Target, a bacterial DndE family protein: MNYLPNEIVLSVKTTHKFSYIKQKVGITPNIMARIAILKALELDLKPSNLETPESLNQKIPRDIAFGDYSDIFNFGIKEYIDNHSYTGDITELITNLIETGSYKIGNFKKYQDLETSL

Starting nanobody, numbered sequentially along the chain: EVQLVESGGGLVQAGDSLRLSCTASGRTLKLSLIAWFRQAPGKEREFVSVIPLLGGYTDYADSVRGRFSISADSAKNTVYLQMNSLKPEDTAVYYCAVENLFLFLLRGGRGKFSHWGQGTQVTVSS

Structure prediction before any mutation:
């Protein structure tokens, strides 16, 4: 069963952070969104404890967001939904996971600092 | 520290099957993936297959796609490589390797792996 929406949506804050990272270290927002989702899944917070955006901005189509790795994220999102008995909107869940994970991602000036942080 | 132990290698005839195991020990590696590589004498090490311990993804080198199958038992931190329809060109030392899923995704897939097992010999006679 595919739980991934047709697009993911980034907050204004996260859009700006990922744009900064792209400028400084060359990693695109879709890859950073993958990293952010994994960071949030690692935290395994209750849905009510996820960060929620004040405003929404960039939209990324599913195939660009996840590339060849959509099955990993589909599996991870399914497990999160099952473990927390989440019944809300999945697009909103993914936005909140990304927002939450992005707070654990620094504003790196060098690619090596990004790799070391992971 | 992560340690990897391969097992299940041996001498078989063309057309036979063989199952390799790779067990990771040390810290729990929920957000990790295990890959198989192989190296024939005088050749560079080449990618064979990969699976994240989380599940939900597998990849294979074109040379083994359809013949080899990778699976994981995350509770045992063990990955299996089922090798069917073996050919003499599959003869190699098979290594398992482990990497952080974050780095794998950041590097774009079949990237470098930081920890390697000692290898297990697979020999396929014609």
């Amino acid at each position: 069963m595919n739980y991934l929406p047709n697009e993911i949506v980034l907050s204004v804050k996260t859009t700006h952070k990922f744009s900064y990272i792209k400028q400084k270290v060359g990693i695109t927002p879709n890859i950073m969104a993958r990293i952010a989702i994994l960071k949030a899944l690692e935290l395994d917070l209750k849905p009510s404890n996820l960060e929620t955006p004040e405003s929404l901005n960039q939209k990324i189509p599913r195939d660009i967001a996840f590339g060849d790795y959509s099955d990993i994220f589909n599996f991870g999102i399914k497990e999160y939904i099952d473990n927390h008995s989440y019944t809300g909107d999945i697009t909103e869940l993914i936005t909140n996971l990304i927002e939450t994970g992005s707070y654990k991602i620094g504003n790196f000036k060098k690619y090596q600092d990004l790799e070391t942080s992971l | 520290e992560v340690q990897l132990v391969e097992s299940g290698g041996g001498l078989v005839q063309a057309g036979d099957s063989l199952r390799l195991s790779c067990t990771a020990s040390g810290r729990t590696l929920k957000l990790s993936l295990i890959a198989w590589f192989r190296q024939a004498p005088g050749k560079e090490r080449e990618f064979v297959s990969v699976i994240p311990l989380l599940g939900g993804y597998t990849d294979y080198a074109d040379s083994v796609r359809g013949r080899f199958s990778i699976s994981a038992d995350s509770a045992k931190n063990t990955v299996y490589l089922q090798m069917n329809s073996l050919k003499p060109e599959d003869t190699a030392v098979y290594y398992c390797a482990v990497e952080n899923l974050f780095l794998f995704l950041l590097r774009g897939g079949r990237g470098k792996f930081s920890h390697w097992g000692q290898g297990t010999q697979v020999t396929v006679s014609s």

All structures and binding effects described here are computed rather than measured.

## Round 1: I34V/Y57I/R107Y

The binder's I34 has no stable target contact, Y57 in CDR2 rests on target I72, and R107 in CDR3 forms a salt bridge with target E115. In this binder, I34V/Y57I/R107Y is predicted to leave binding about the same, so the starting design remains the reference.

I57 only grazes target D71, while binder L54 picks up I72. Y107 lies against target Y111 and hydrogen-bonds to E115, which may compensate for the lost charge pair.

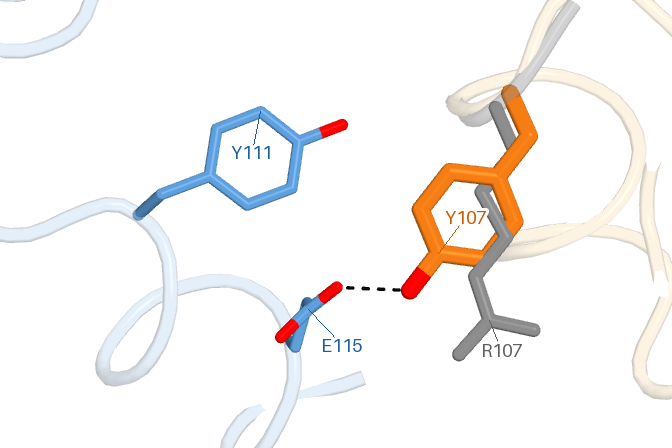
R107Y beside target Y111 and E115, with the old side chain gray, the new one orange and target residues blue. Only one of the repeated predictions is pictured each time, with dashes for its possible hydrogen bonds; some don't hold up in repeat predictions, and the text doesn't count them.

## Round 2: K30R/L31F

In CDR1, K30 has no steady partner and L31 leans on target E42. The predicted effect of K30R/L31F on binding is positive, and this variant becomes the reference.

F31 spreads over target L38, L41 and E42, while R30 brushes L41 and E79. The larger ring plausibly buries more hydrophobic surface, though neither mutation is tested alone.

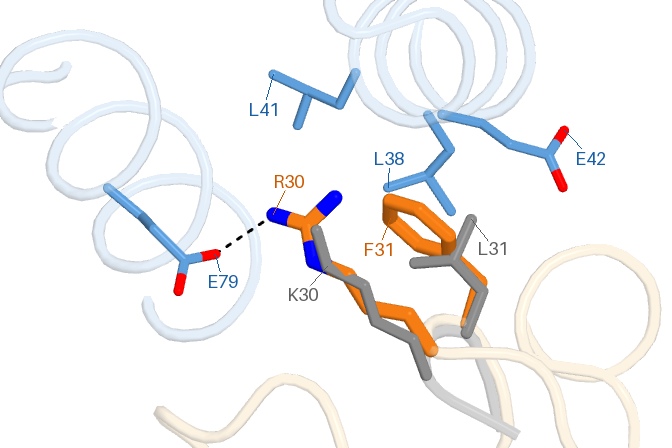
L31F and K30R with target L38, L41, E42 and E79.

## Round 3: L101I/L105I

In CDR3, L101 touches target L38 and I72, and L105 touches L38, Y69 and F73. Relative to the reference, L101I/L105I seems in the model to leave complex formation unaffected, and it is not kept.

I101 retains the same partners, I105 shifts to target R34, I35 and Y69, and binder F31 loses L38. These leucine isomers appear to redistribute packing without adding to it.

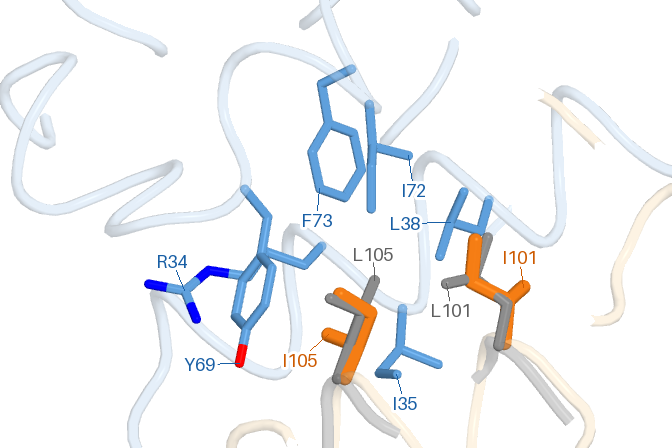
L105I and L101I among target R34, I35, L38, Y69, I72 and F73.

## Round 4: I34V/L54F/G111P

Binder I34 and G111 have no lasting target contacts, and L54 in CDR2 skims target I72, F75, G76 and E79. For the I34V/L54F/G111P variant, predicted binding persists essentially unchanged, so the reference stays.

F54 settles against target L38, L41, I72 and G76, while V34 and P111 remain unengaged. The closer fit brings no net gain, which the contacts do not explain.

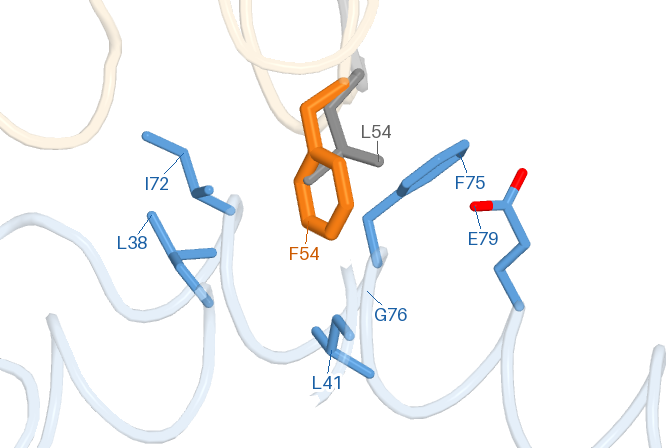
L54F near target L38, L41, I72, F75, G76 and E79.

## Round 5: R30F/L105W

R30 lightly touches target L41 and E79, and L105 sits against L38, Y69 and F73. In this binder, R30F/L105W sharply reduces predicted binding and is discarded.

F30 finds no partner. W105 adds target R34, but binder Y57 leaves I72, and the hydrogen bonds from N100 and G108 to target L118 and Y69 disappear. The bulky indole may displace the loop, although losing the arginine could also matter.

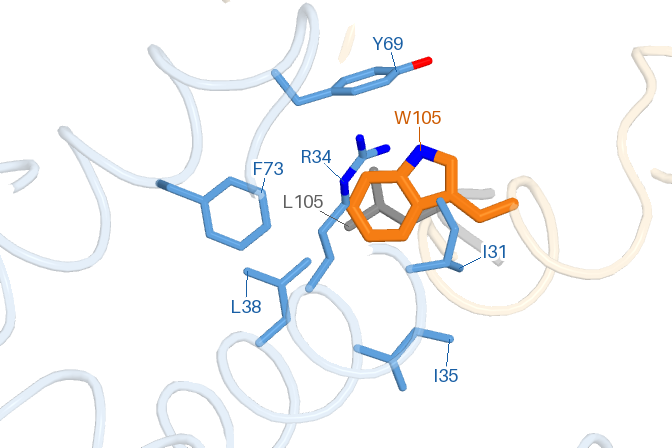
L105W with target I31, R34, I35, L38, Y69 and F73.

## Round 6: F102V/L105I/F113W

In CDR3, F102 covers target I35, L38, K39, E42 and L118, L105 meets L38, Y69 and F73, and F113 has no stable contact. The computed effect of F102V/L105I/F113W is positive, making this the new reference.

V102 keeps all its partners except E42, I105 trades L38 for R34, and W113 stays unengaged. Binder L54 and L106 gain target I72 and I35, while the hold of N100, L103 and F104 on the target loosens. A smaller residue at 102 may let the loop reseat, but credit belongs to the whole set.

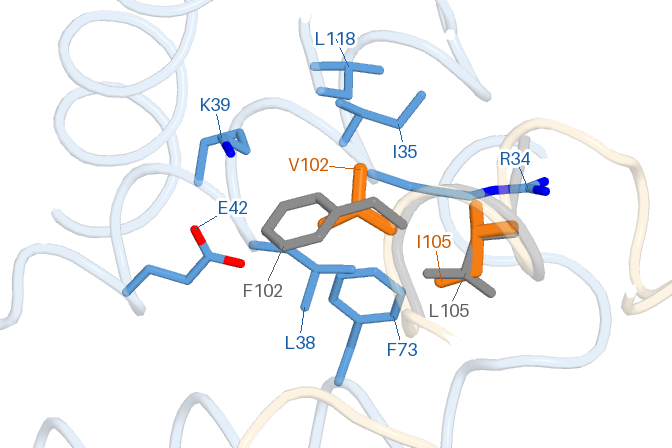
F102V and L105I with target R34, I35, L38, K39, E42, F73 and L118.

## Round 7: L54F/F104Y/G111P

L54 now rests on target I72 and G76, F104 in CDR3 grazes Y69, and G111 has no partner. Relative to the reference, L54F/F104Y/G111P is predicted to disfavor complex formation and is dropped.

F54 adds target F75 and Y104 presses closer to Y69, but binder I105 loses F73. Since L54F and G111P were tolerated in round 4, suspicion falls on the new hydroxyl at 104, though the background also differs.

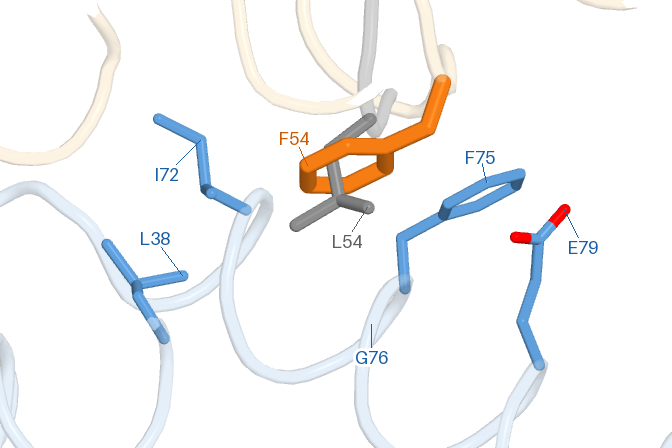
L54F beside target L38, I72, F75, G76 and E79.

## Round 8: P52M/G111P

P52 in CDR2 lies against target I72, while G111 makes no steady contact. For the P52M/G111P variant, modelled binding stays about level, and the reference holds.

M52 still meets I72. Binder L54 moves from target G76 to F75, while L101 and I105 lose I72 and F73. Methionine seems to fit without adding anything in this setting.

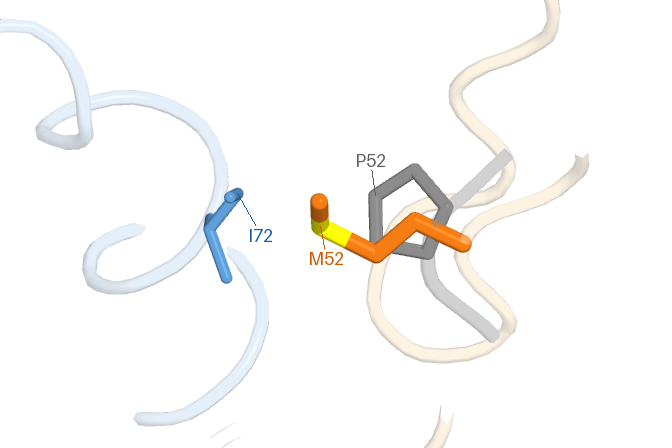
P52M next to target I72.

## Round 9: G55E/G108L/G109Y

G55 in CDR2 skirts target I72 and F75. In CDR3, G108 brushes target Y69 and the backbone of G109 hydrogen-bonds to it. In this binder, G55E/G108L/G109Y greatly reduces predicted binding and is not carried forward.

E55 and Y109 find no stable partners, L108 remains marginal, and the hydrogen bond is gone. The glycines may permit backbone shapes or close approaches that larger residues cannot.

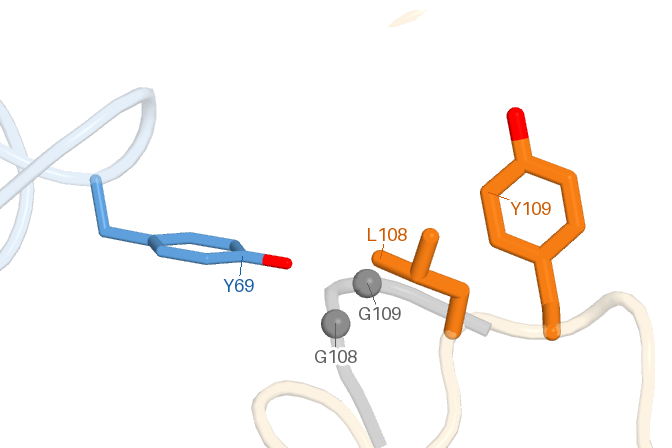
G109Y and G108L near target Y69, with the old binder laid onto the new pose.

## Round 10: L101I/F104Y

L101 contacts target L38 and I72, and F104 sits at the edge of Y69. The predicted effect of L101I/F104Y is negative, so the reference is retained.

I101 loses L38, binder L54 loses I72, and Y104 gets no closer to Y69. Both variants carrying F104Y fare worse, suggesting that its hydroxyl is unhelpful, though thinner packing at 101 may contribute.

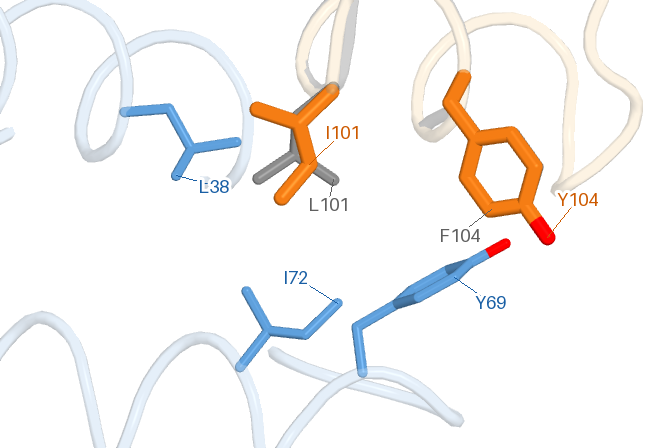
L101I and F104Y with target L38, Y69 and I72.

## Round 11: F31R/L103I

F31 spans target L38, L41 and E42, and L103 in CDR3 leans on E115. Relative to the reference, F31R/L103I seems to disfavor the modelled complex and is set aside.

R31 only skims L41 and E42, I103 only skims E115 and L118, and binder P52 and L54 leave target I72. Despite the nearby glutamate, position 31 probably needs hydrophobic surface more than positive charge.

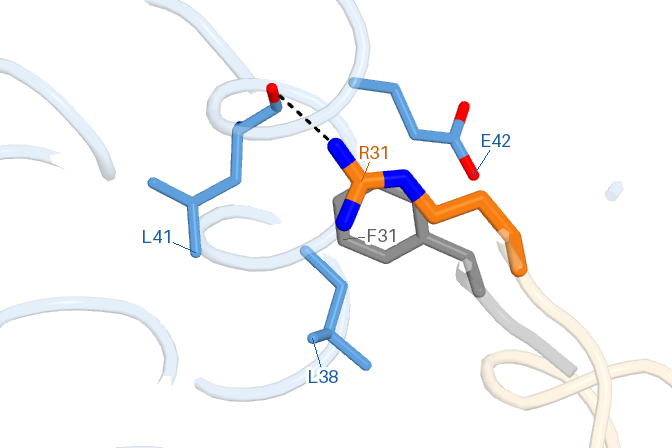
F31R facing target L38, L41 and E42.

## Round 12: P52M/L54F

P52 touches target I72, and L54 touches I72 and G76. For the P52M/L54F variant, predicted binding improves, and it becomes the reference.

M52 reaches target F75 as well as I72, F54 moves onto L41, G76 and E79, and binder Y57 gains D71 and F75. This apparently outweighs losses that include a salt bridge between binder R30 and target E79. Neither mutation helped in its earlier combinations, so they may cooperate in covering this helix, although those variants also carried G111P.

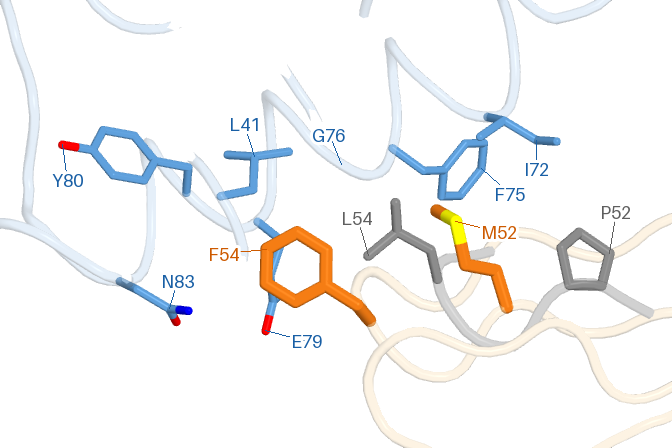
L54F and P52M with target L41, I72, F75, G76, E79, Y80 and N83.

## Round 13: F54Y/G55A/L101Y

F54 lies on target L41, G76 and E79, G55 passes near F75 and E79, and L101 meets L38. In this binder, F54Y/G55A/L101Y severely reduces predicted binding and is rejected.

The complex cannot be modelled reliably, so its contacts are unknown. Each mutation adds bulk, making crowding a possible cause.

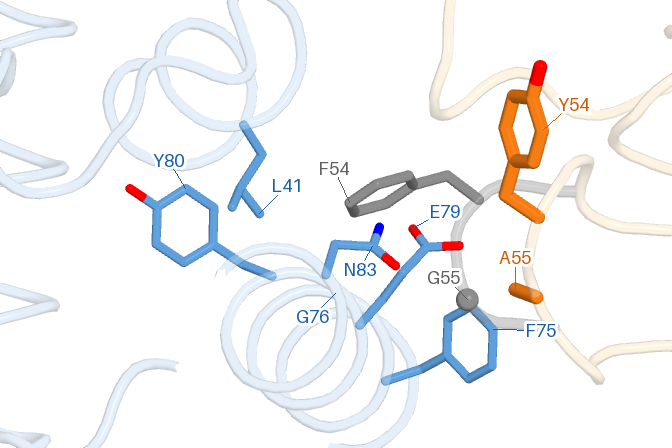
F54Y and G55A with target L41, F75, G76, E79, Y80 and N83.

## Round 14: G55A/L103H

G55 lightly touches target F75 and E79, as L103 does E115 and L118. The computed effect of G55A/L103H is negative, and the reference stands.

A55 meets target I72 and F75, while H103 contacts L118 and hydrogen-bonds to the E115 backbone. However, binder M52, F54 and Y57 lose F75, E79 and D71, respectively. Even a methyl group at 55 may disturb CDR2, although H103 could share responsibility.

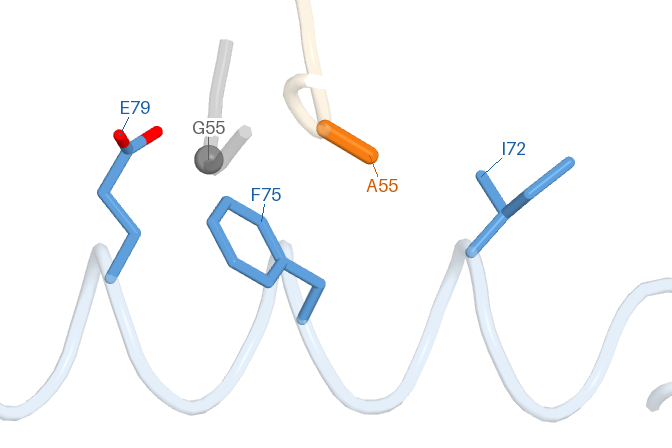
G55A beside target I72, F75 and E79.

## Round 15: F31R/G55R/Y57F

F31 rests on target L41 and E42, G55 borders F75 and E79, and Y57 covers D71, I72 and F75. Relative to the reference, F31R/G55R/Y57F is predicted to strongly disfavor complex formation and is not adopted.

No trustworthy binding geometry emerges. The arginines occupy positions changed in earlier setbacks, so the role of Y57F remains unclear.

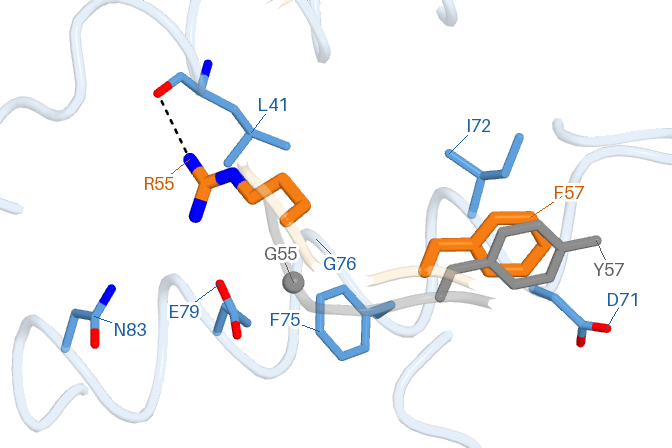
Y57F and G55R with target L41, D71, I72, F75, G76, E79 and N83.

## The resulting design

The best design is the round 12 variant, carrying K30R/L31F/P52M/L54F/F102V/L105I/F113W. Its interface is confidently modelled, and its predicted binding is far better than that of the start.

Final sequence: EVQLVESGGGLVQAGDSLRLSCTASGRTLRFSLIAWFRQAPGKEREFVSVIMLFGGYTDYADSVRGRFSISADSAKNTVYLQMNSLKPEDTAVYYCAVENLVLFILRGGRGKWSHWGQGTQVTVSS

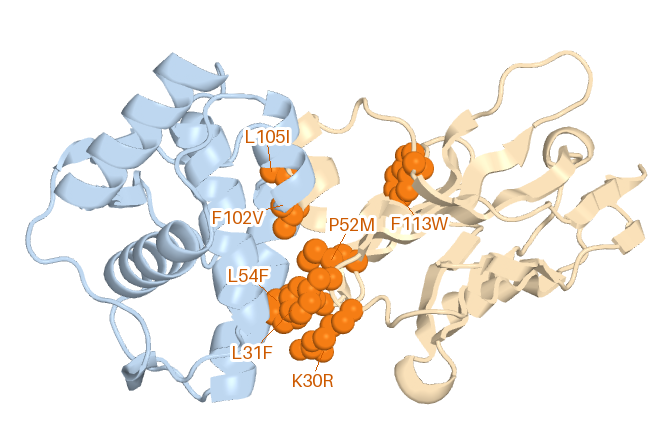
The final complex, with the target pale blue, the binder pale orange and side chains that differ from the start as orange spheres.

The predictions favor hydrophobic coverage of the target's helices. Binder F31 suits target L41 and E42, while M52, F54 and Y57 together cover the surface from D71 to E79. In CDR3, they favor aliphatic side chains at 101, 102 and 105 around target I35, L38 and Y69, with L106 reaching target I27 and Y111. Binder F104 and the backbones of G108 and G109 hold target Y69, and R107 pairs with target E115, though tyrosine appears tolerable there.

The predictions argue against replacing binder G55, since every variant that does so fares worse. They also disfavor combinations with arginine at 31, tyrosine at 101 or 104, tryptophan at 105, or bulky residues at 108 and 109, although none of these is tested alone.